Nanobody design against a p15/PC4 family protein

The target is a transcriptional coactivator p15/PC4 family protein from Robbsia andropogonis.

Target sequence: MSAHIILDAEHRKTDRLRVSLTIYRRQPRLDVRLWYRDAAGEHKPTRMGVSLNLEQARDVAKALLAGVDAIEAAGAAQPE

Starting nanobody, numbered sequentially along its chain: QVQLQESGGGLVQPGGSLRLSCAASGSTSNIILTGWYRQAPGKQREQVATILSDGSTYYADSVKGRFTISRDNAKNTVYLQMNSLKPEDTAVYYCNAFIRVSRPRATQSWGQGTQVTVSS

Structure prediction before any mutation:
Amino acid sequence: MSAHIILDAEHRKTDRLRVSLTIYRRQPRLDVRLWYRDAAGEHKPTRMGVSLNLEQARDVAKALLAGVDAIEAAGAAQPE
Amino acid sequence: QVQLQESGGGLVQPGGSLRLSCAASGSTSNIILTGWYRQAPGKQREQVATILSDGSTYYADSVKGRFTISRDNAKNTVYLQMNSLKPEDTAVYYCNAFIRVSRPRATQSWGQGTQVTVSS
């Protein structure tokens, strides 16, 4: 089954953080996962990640944005 | 149902350019994303570029800065502009789309492919 990577970001020196859209049993999934580069230079998935359905993906995205907004607002409103 | 038809492939010299087209027909308002894959002889099919319905894009590292994916919604067509072509870009290029069937169900559709050959 083909997947479409929609985010591919550096996580550490050799790890990639990827978000991929896939279809499994006619259901869309959002996979958020660490990938490593093997000795041949090919990227391979790790066991560190989750495959989310649409509802889970929406909830996680909302929480991430809310968390970022809260942190940035605290820094701007009340500098230490 | 969505049908995809690629066009624009051909033979080109290294450093040259080609523009691939992926024309979609059928229930095109249900397309979630469209992308290009390629497969060279003896290799696995690999993602080249993807454009989502909101216009955001992804590119494989091997093509960043050389290839551009774009969409013309009026023509239901997605393009892949390929510049600075190299022999390793030689492959059959396939268009693929993810299509919403009913919420949350989805399926995908593939084109038949178009050959790109980069050779002097």
């Amino acid at each position: 089954m083909s997947a479409h990577i929609i985010l591919d970001a550096e996580h550490r020196k050799t790890d990639r953080l990827r978000v991929s859209l896939t279809i499994y049993r006619r259901q869309p999934r959002l996979d958020v996962r660490l990938w490593y580069r093997d000795a041949a230079g090919e990227h391979k998935p790790t066991r560190m990640g989750v495959s989310l359905n649409l509802e889970q993906a929406r909830d996680v995205a909302k929480a991430l944005l809310a968390g970022v907004d809260a942190i940035e607002a605290a820094g701007a409103a009340q500098p230490e | 149902q969505v049908q995809l038809q690629e066009s624009g492939g051909g033979l080109v010299q290294p450093g040259g350019s080609l523009r691939l087209s992926c024309a979609a027909s059928g229930s095109t308002s249900n397309i979630i994303l469209t992308g290009w894959y390629r497969q060279a002889p003896g290799k696995q099919r690999e993602q080249v570029a993807t454009i989502l319905s909101d216009g955001s894009t992804y590119y494989a590292d091997s093509v960043k800065g050389r290839f551009t994916i774009s969409r013309d919604n009026a023509k239901n067509t997605v393009y892949l502009q390929m510049n600075s072509l190299k022999p390793e870009d030689t492959a059959v290029y396939y268009c693929n789309a993810f299509i919403r069937v009913s919420r949350p169900r989805a399926t995908q559709s593939w084109g038949q492919g178009t050959q790109v050959t980069v050779s002097s």

All structures and binding effects described here are computed rather than measured.

The starting nanobody is the baseline for L33Y/L52R/Y58N/F98H. Binder L33 rests on target H4 and L21, L52 on target I6, Y58 on target I5 and D8, and F98 on target H4, L21, T22 and I23. The variant is predicted to weaken binding greatly and has no reliable pose. Polar replacements probably suit these largely nonpolar strands poorly.

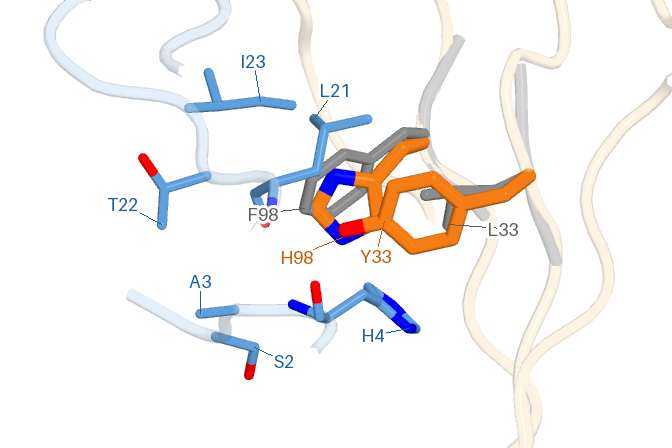
F98H and L33Y overlaid on the baseline pose, with old side chains gray, new ones orange, and target S2, A3, H4, L21, T22 and I23 blue. Each close-up shows one of several predicted models, with close polar atoms joined by dashes; the text counts only contacts that most of the models share.

L33W/T50I/L52F/F98L revisits three of those positions and adds binder T50, which hydrogen-bonds to target H4. Predicted binding weakens sharply, with no dependable placement. Isoleucine cannot keep the side-chain hydrogen bond, and hydrophobicity may be insufficient without a matching shape.

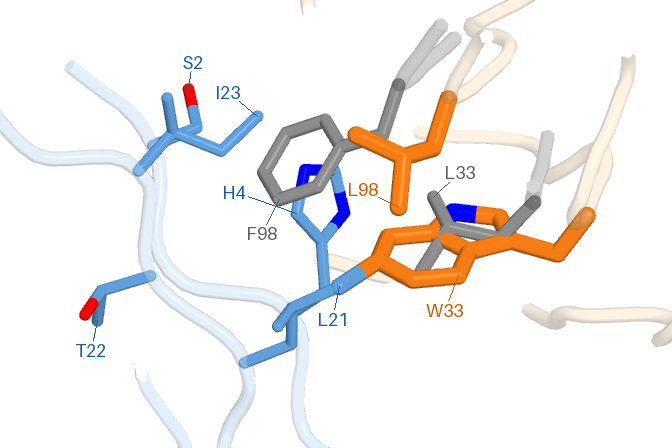
F98L and L33W with target S2, H4, L21, T22 and I23.

L33Y/L52R/N96R/R105V repeats two changes and adds two in CDR3, where binder N96 hydrogen-bonds to target H4 and binder R105 sits near the similarly charged target R26. This is predicted to weaken binding severely, and the pose is uncertain. Crowding around target H4 could outweigh any relief from repulsion.

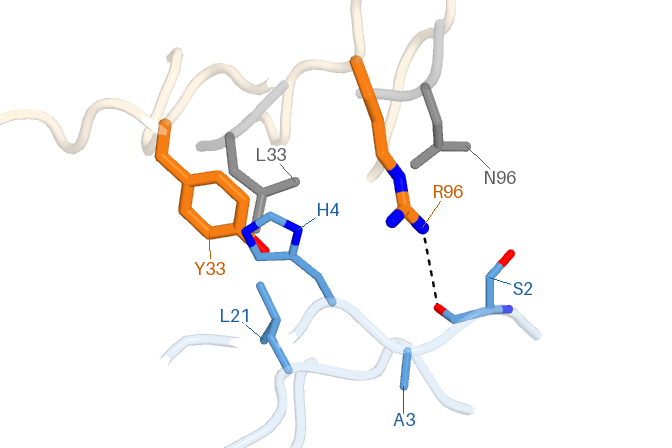
L33Y and N96R with target S2, A3, H4 and L21.

L33Y/L52E/Y58F/A106T alters three familiar packing residues plus binder A106, which lies against target I23 and P28 and shares a backbone hydrogen bond with target R26. Modelled binding is far weaker. Without a trustworthy pose, a bulky residue 33 and a charge beside target I6 are only possible causes.

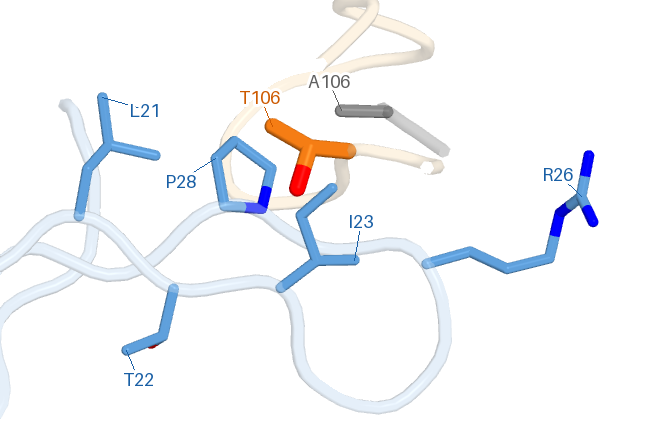
A106T overlaid on the baseline pose, with target L21, T22, I23, R26 and P28.

A106T/Q108K pairs the same threonine with a change at binder Q108, which grazes target M1, S2 and I23. The pair is predicted to weaken binding greatly, leaving the complex unresolved. Threonine branches next to the backbone and might disturb the bond to target R26, although the lysine could also be responsible.

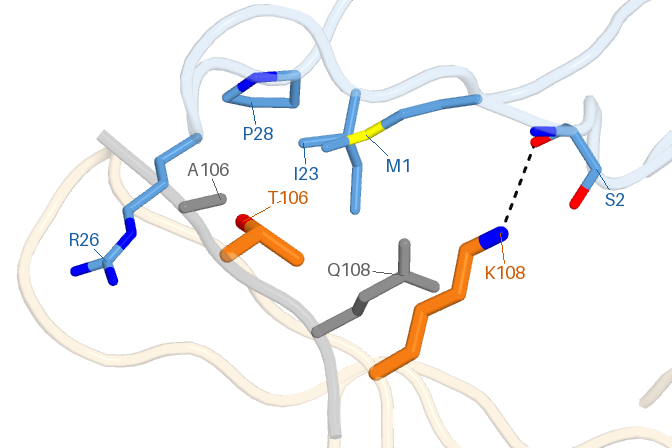
A106T and Q108K with target M1, S2, I23, R26 and P28.

L33K/R103K replaces the leucine facing target H4 and L21, and an arginine with no lasting contact. Predicted binding falls steeply, and no convincing pose emerges. Putting a charge in a packing position seems the likelier cost, since R103K is conservative.

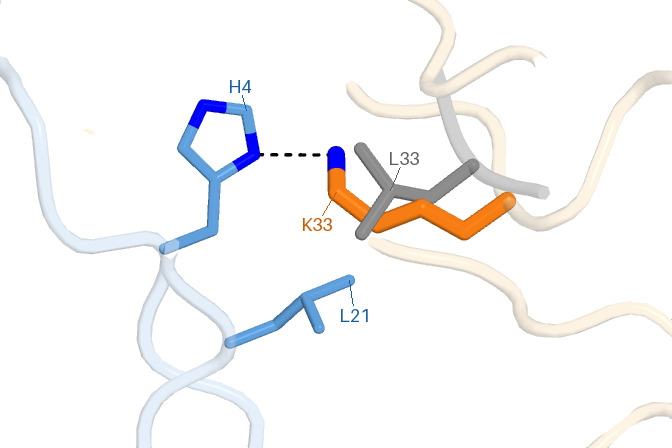
L33K with target H4 and L21.

L52F/R103G changes the leucine on target I6 and that same arginine. Binding is predicted to weaken greatly, with no reliable contacts to explain why. Glycine may loosen CDR3, and the pair cannot show what phenylalanine does alone.

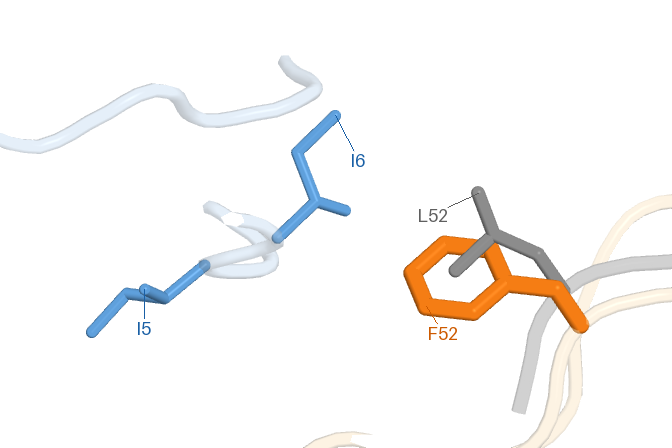
L52F with target I5 and I6.

In I32N/R105N, asparagines replace binder I32, which brushes target L21, and binder R105, near target R26. The variant is predicted to weaken binding, and its placement is uncertain. Removing the positive charge is apparently insufficient, at least when residue 32 also turns polar.

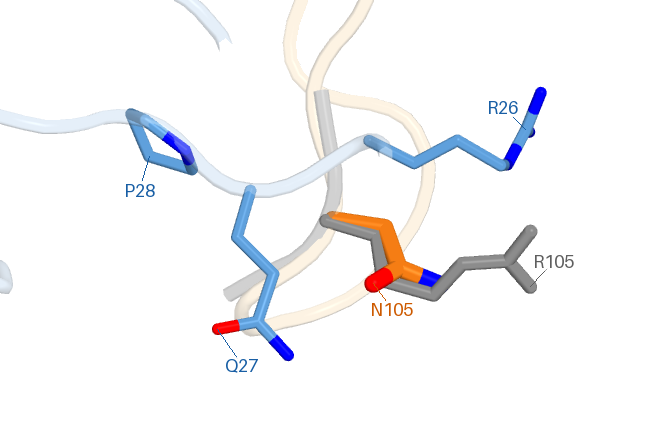
R105N with target R26, Q27 and P28.

V101I/R105E changes a valine with no regular contact and reverses the charge facing target R26. It is predicted to strengthen binding and becomes the baseline. Binder E105 now lies against target R26, which binder I101 just reaches. Turning repulsion into attraction is the likely reason, though neither change is tested alone.

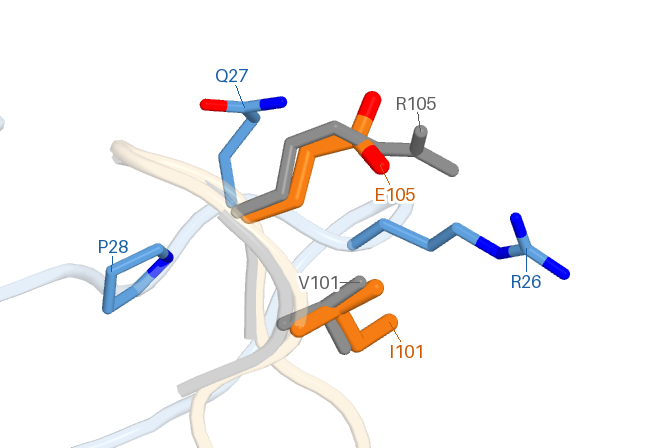
R105E and V101I with target R26, Q27 and P28.

I32M/L33N/N96L/A106I alters the binder's contacts with target L21 and H4, along with the alanine on target I23 and P28. Predicted binding weakens, so the baseline stays. Binder I106 adds target L21, and binder N33 and Y37 hydrogen-bond to target H4. However, binder residue 96 loses its bond to that histidine, Y37 its bond to the target A3 backbone, and F98 its packing with target T22. The new contacts apparently do not repay those losses.

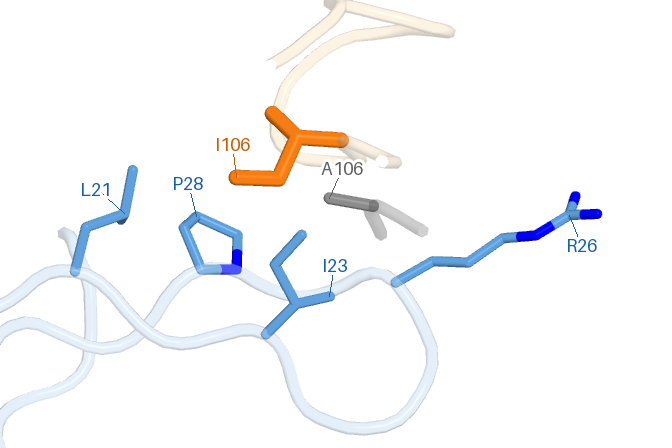
A106I with target L21, I23, R26 and P28.

L33A/L52F/P104N/A106L changes the leucines over target H4, L21 and I6, a proline skimming target R26 through P28, and the alanine on target I23 and P28. Together they are predicted to strengthen binding and are carried forward. Binder A33 keeps target H4, F52 spans target H4, I5 and I6, and N104 adds a faint contact with target L54. Binder L106 preserves alanine's contacts. Elsewhere, binder I32 settles on target L21, Q44 meets target E42, and Q47 bonds to the target A3 backbone. Shrinking residue 33 may make room for F52, which earlier accompanied leucine or tryptophan there.

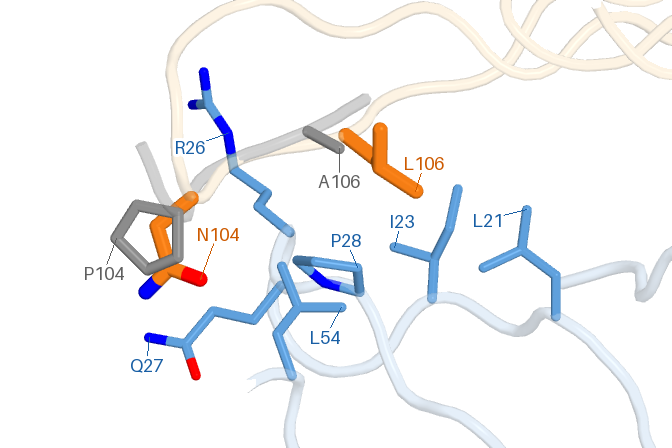
A106L and P104N with target L21, I23, R26, Q27, P28 and L54.

S102G/Q108Y replaces a serine without a stable contact and a glutamine that now hydrogen-bonds to target S2. Binding is predicted to strengthen, making this the baseline. Binder Y108 trades that bond for packing against target I23, while binder G102 still has no steady partner. Covering a nonpolar side chain with a ring plausibly helps, but glycine could contribute through loop shape.

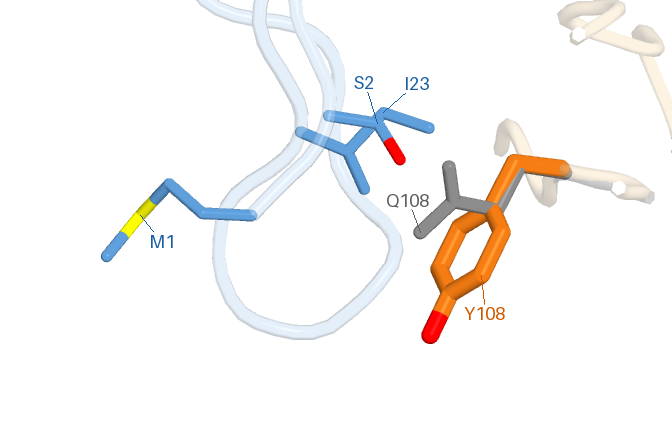
Q108Y with target M1, S2 and I23.

F98L/N104D/E105L/L106F reworks CDR3. Binder F98 now covers target S2 through H4 and L21 through I23, and binder E105 forms a salt bridge with target R26, between the lightly engaged N104 and the packed L106. Predicted binding drops sharply, without a credible pose. Losing both the broad ring contact and the charge pair is a plausible cause.

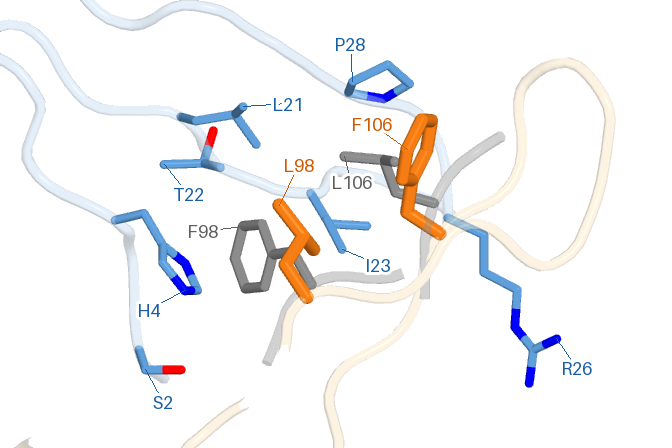
F98L and L106F with target S2, H4, L21, T22, I23, R26 and P28.

Y58V/Y108G removes two binder rings, one on target I5 and D8, the other on target I23. This is predicted to weaken binding. Binder V58 contacts target I5 and I6, and binder L106 gains target L21, but G108 hardly reaches target I23. The smaller residues probably bury less surface.

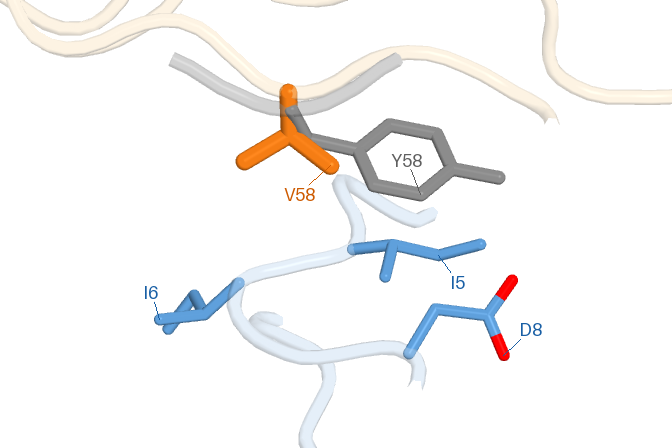
Y58V with target I5, I6 and D8.

N96R/F98V replaces the asparagine now bonded to target S2 and H4, and the ring spanning target H4 and L21 through I23. The computation predicts much weaker binding and gives no settled pose. Arginine may be too long for this polar site, and valine too short to bridge the strands.

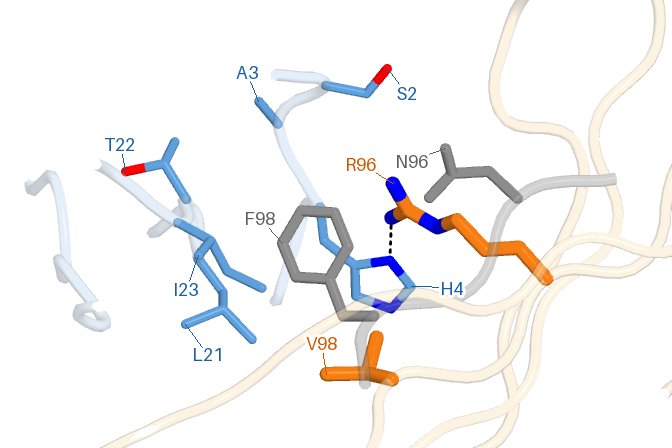
F98V and N96R with target S2, A3, H4, L21, T22 and I23.

A33P/Y58F/I101L/T107S changes the alanine on target H4, the tyrosine on target I5 and D8, an isoleucine now without steady contact, and a threonine grazing target I23. It is predicted to weaken binding greatly. Binder F58 keeps tyrosine's packing and L101 gains target R26, but P33 loses target H4. Binder Y37 switches its hydrogen bond from target A3 to H4, and binder Q44 loses packing and a backbone bond with target E42. Proline may distort CDR1 and shift the wider fit.

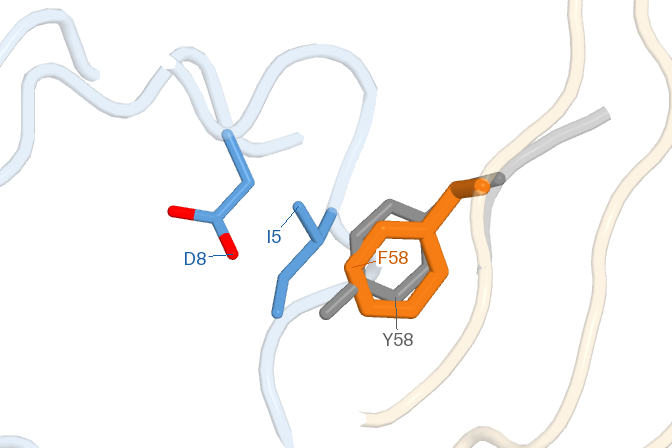
Y58F with target I5 and D8.

Y58K/F98Y changes the ring on target I5 and D8 and the ring reaching from target H4 to I23. Expected binding is far weaker, with no secure placement. Lysine could in principle pair with target D8, but losing the ring at 58 or accommodating a hydroxyl at 98 may cost more.

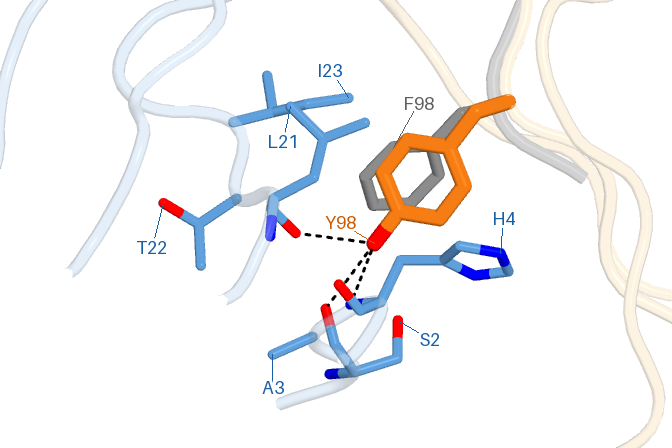
F98Y with target S2, A3, H4, L21, T22 and I23.

T34A/T50H/Y58L/L106Y replaces two threonines, the first brushing target H4 and the second bonded to it, plus the residues on target I5/D8 and I23/P28. A large loss of binding is predicted, and the pose is unreliable. Histidine and tyrosine may overfill their sites.

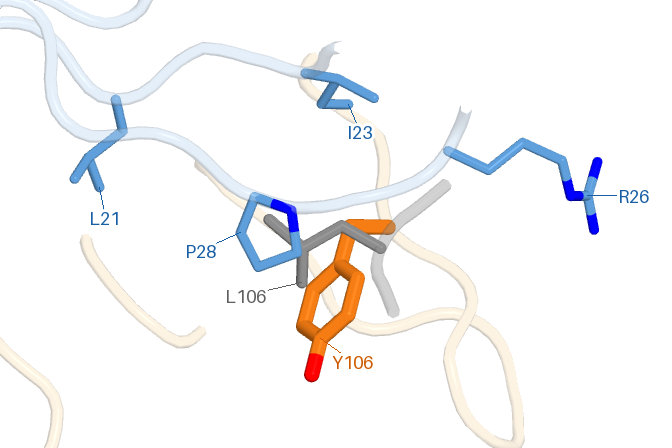
L106Y with target L21, I23, R26 and P28.

G35Y/N104W changes a glycine in faint contact with target H4 and an asparagine skimming target R26, Q27, P28 and L54. The variant is predicted to weaken binding severely and cannot be placed with confidence. Light contact need not mean spare room, and either ring could clash.

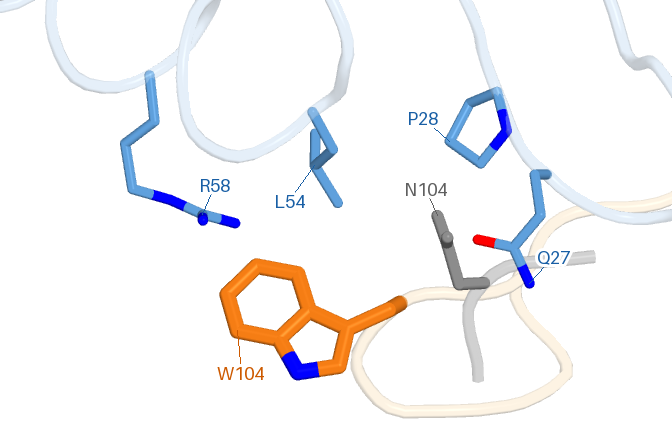
N104W with target Q27, P28, L54 and R58.

The best design carries L33A/L52F/V101I/S102G/P104N/R105E/A106L/Q108Y. It is predicted to bind far more strongly than the start, with a confidently modelled interface.

Final sequence: QVQLQESGGGLVQPGGSLRLSCAASGSTSNIIATGWYRQAPGKQREQVATIFSDGSTYYADSVKGRFTISRDNAKNTVYLQMNSLKPEDTAVYYCNAFIRIGRNELTYSWGQGTQVTVSS

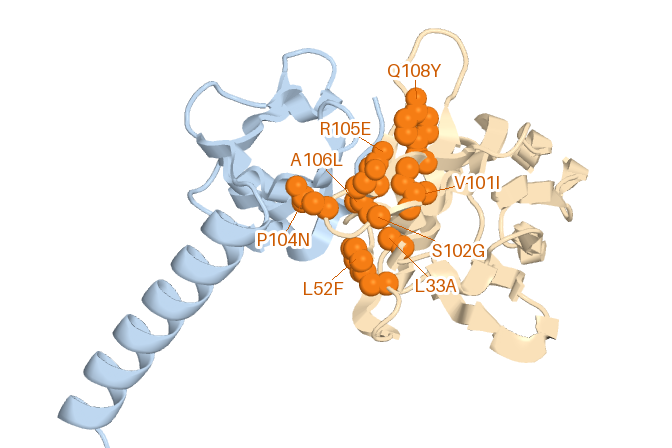
The final complex, with the target pale blue, the binder pale orange, and side chains that differ from the start as orange spheres.

The predictions favor a binder that surrounds target H4 with compact side chains: A33 for packing, and T50 and N96 for hydrogen bonds. Around them, binder rings cover the target's strands, with F98 bridging target H4 and L21 through I23, F52 and Y58 flanking target I5, and Y108 on target I23. In CDR3, the favored combination has an acidic residue at 105 facing target R26, and leucine at 106 on target I23 and P28 with its backbone bond intact. Binder framework residues Y37, Q44, Q47 and W110 add hydrogen bonds, though none is varied.

The predictions disfavor variants that replace binder F98, put bulky or charged residues or proline at 33, enlarge 35, 50 or 96, or place beta-branched or aromatic residues at 106. Every variant combines changes, so these preferences are inferences from combinations rather than isolated effects.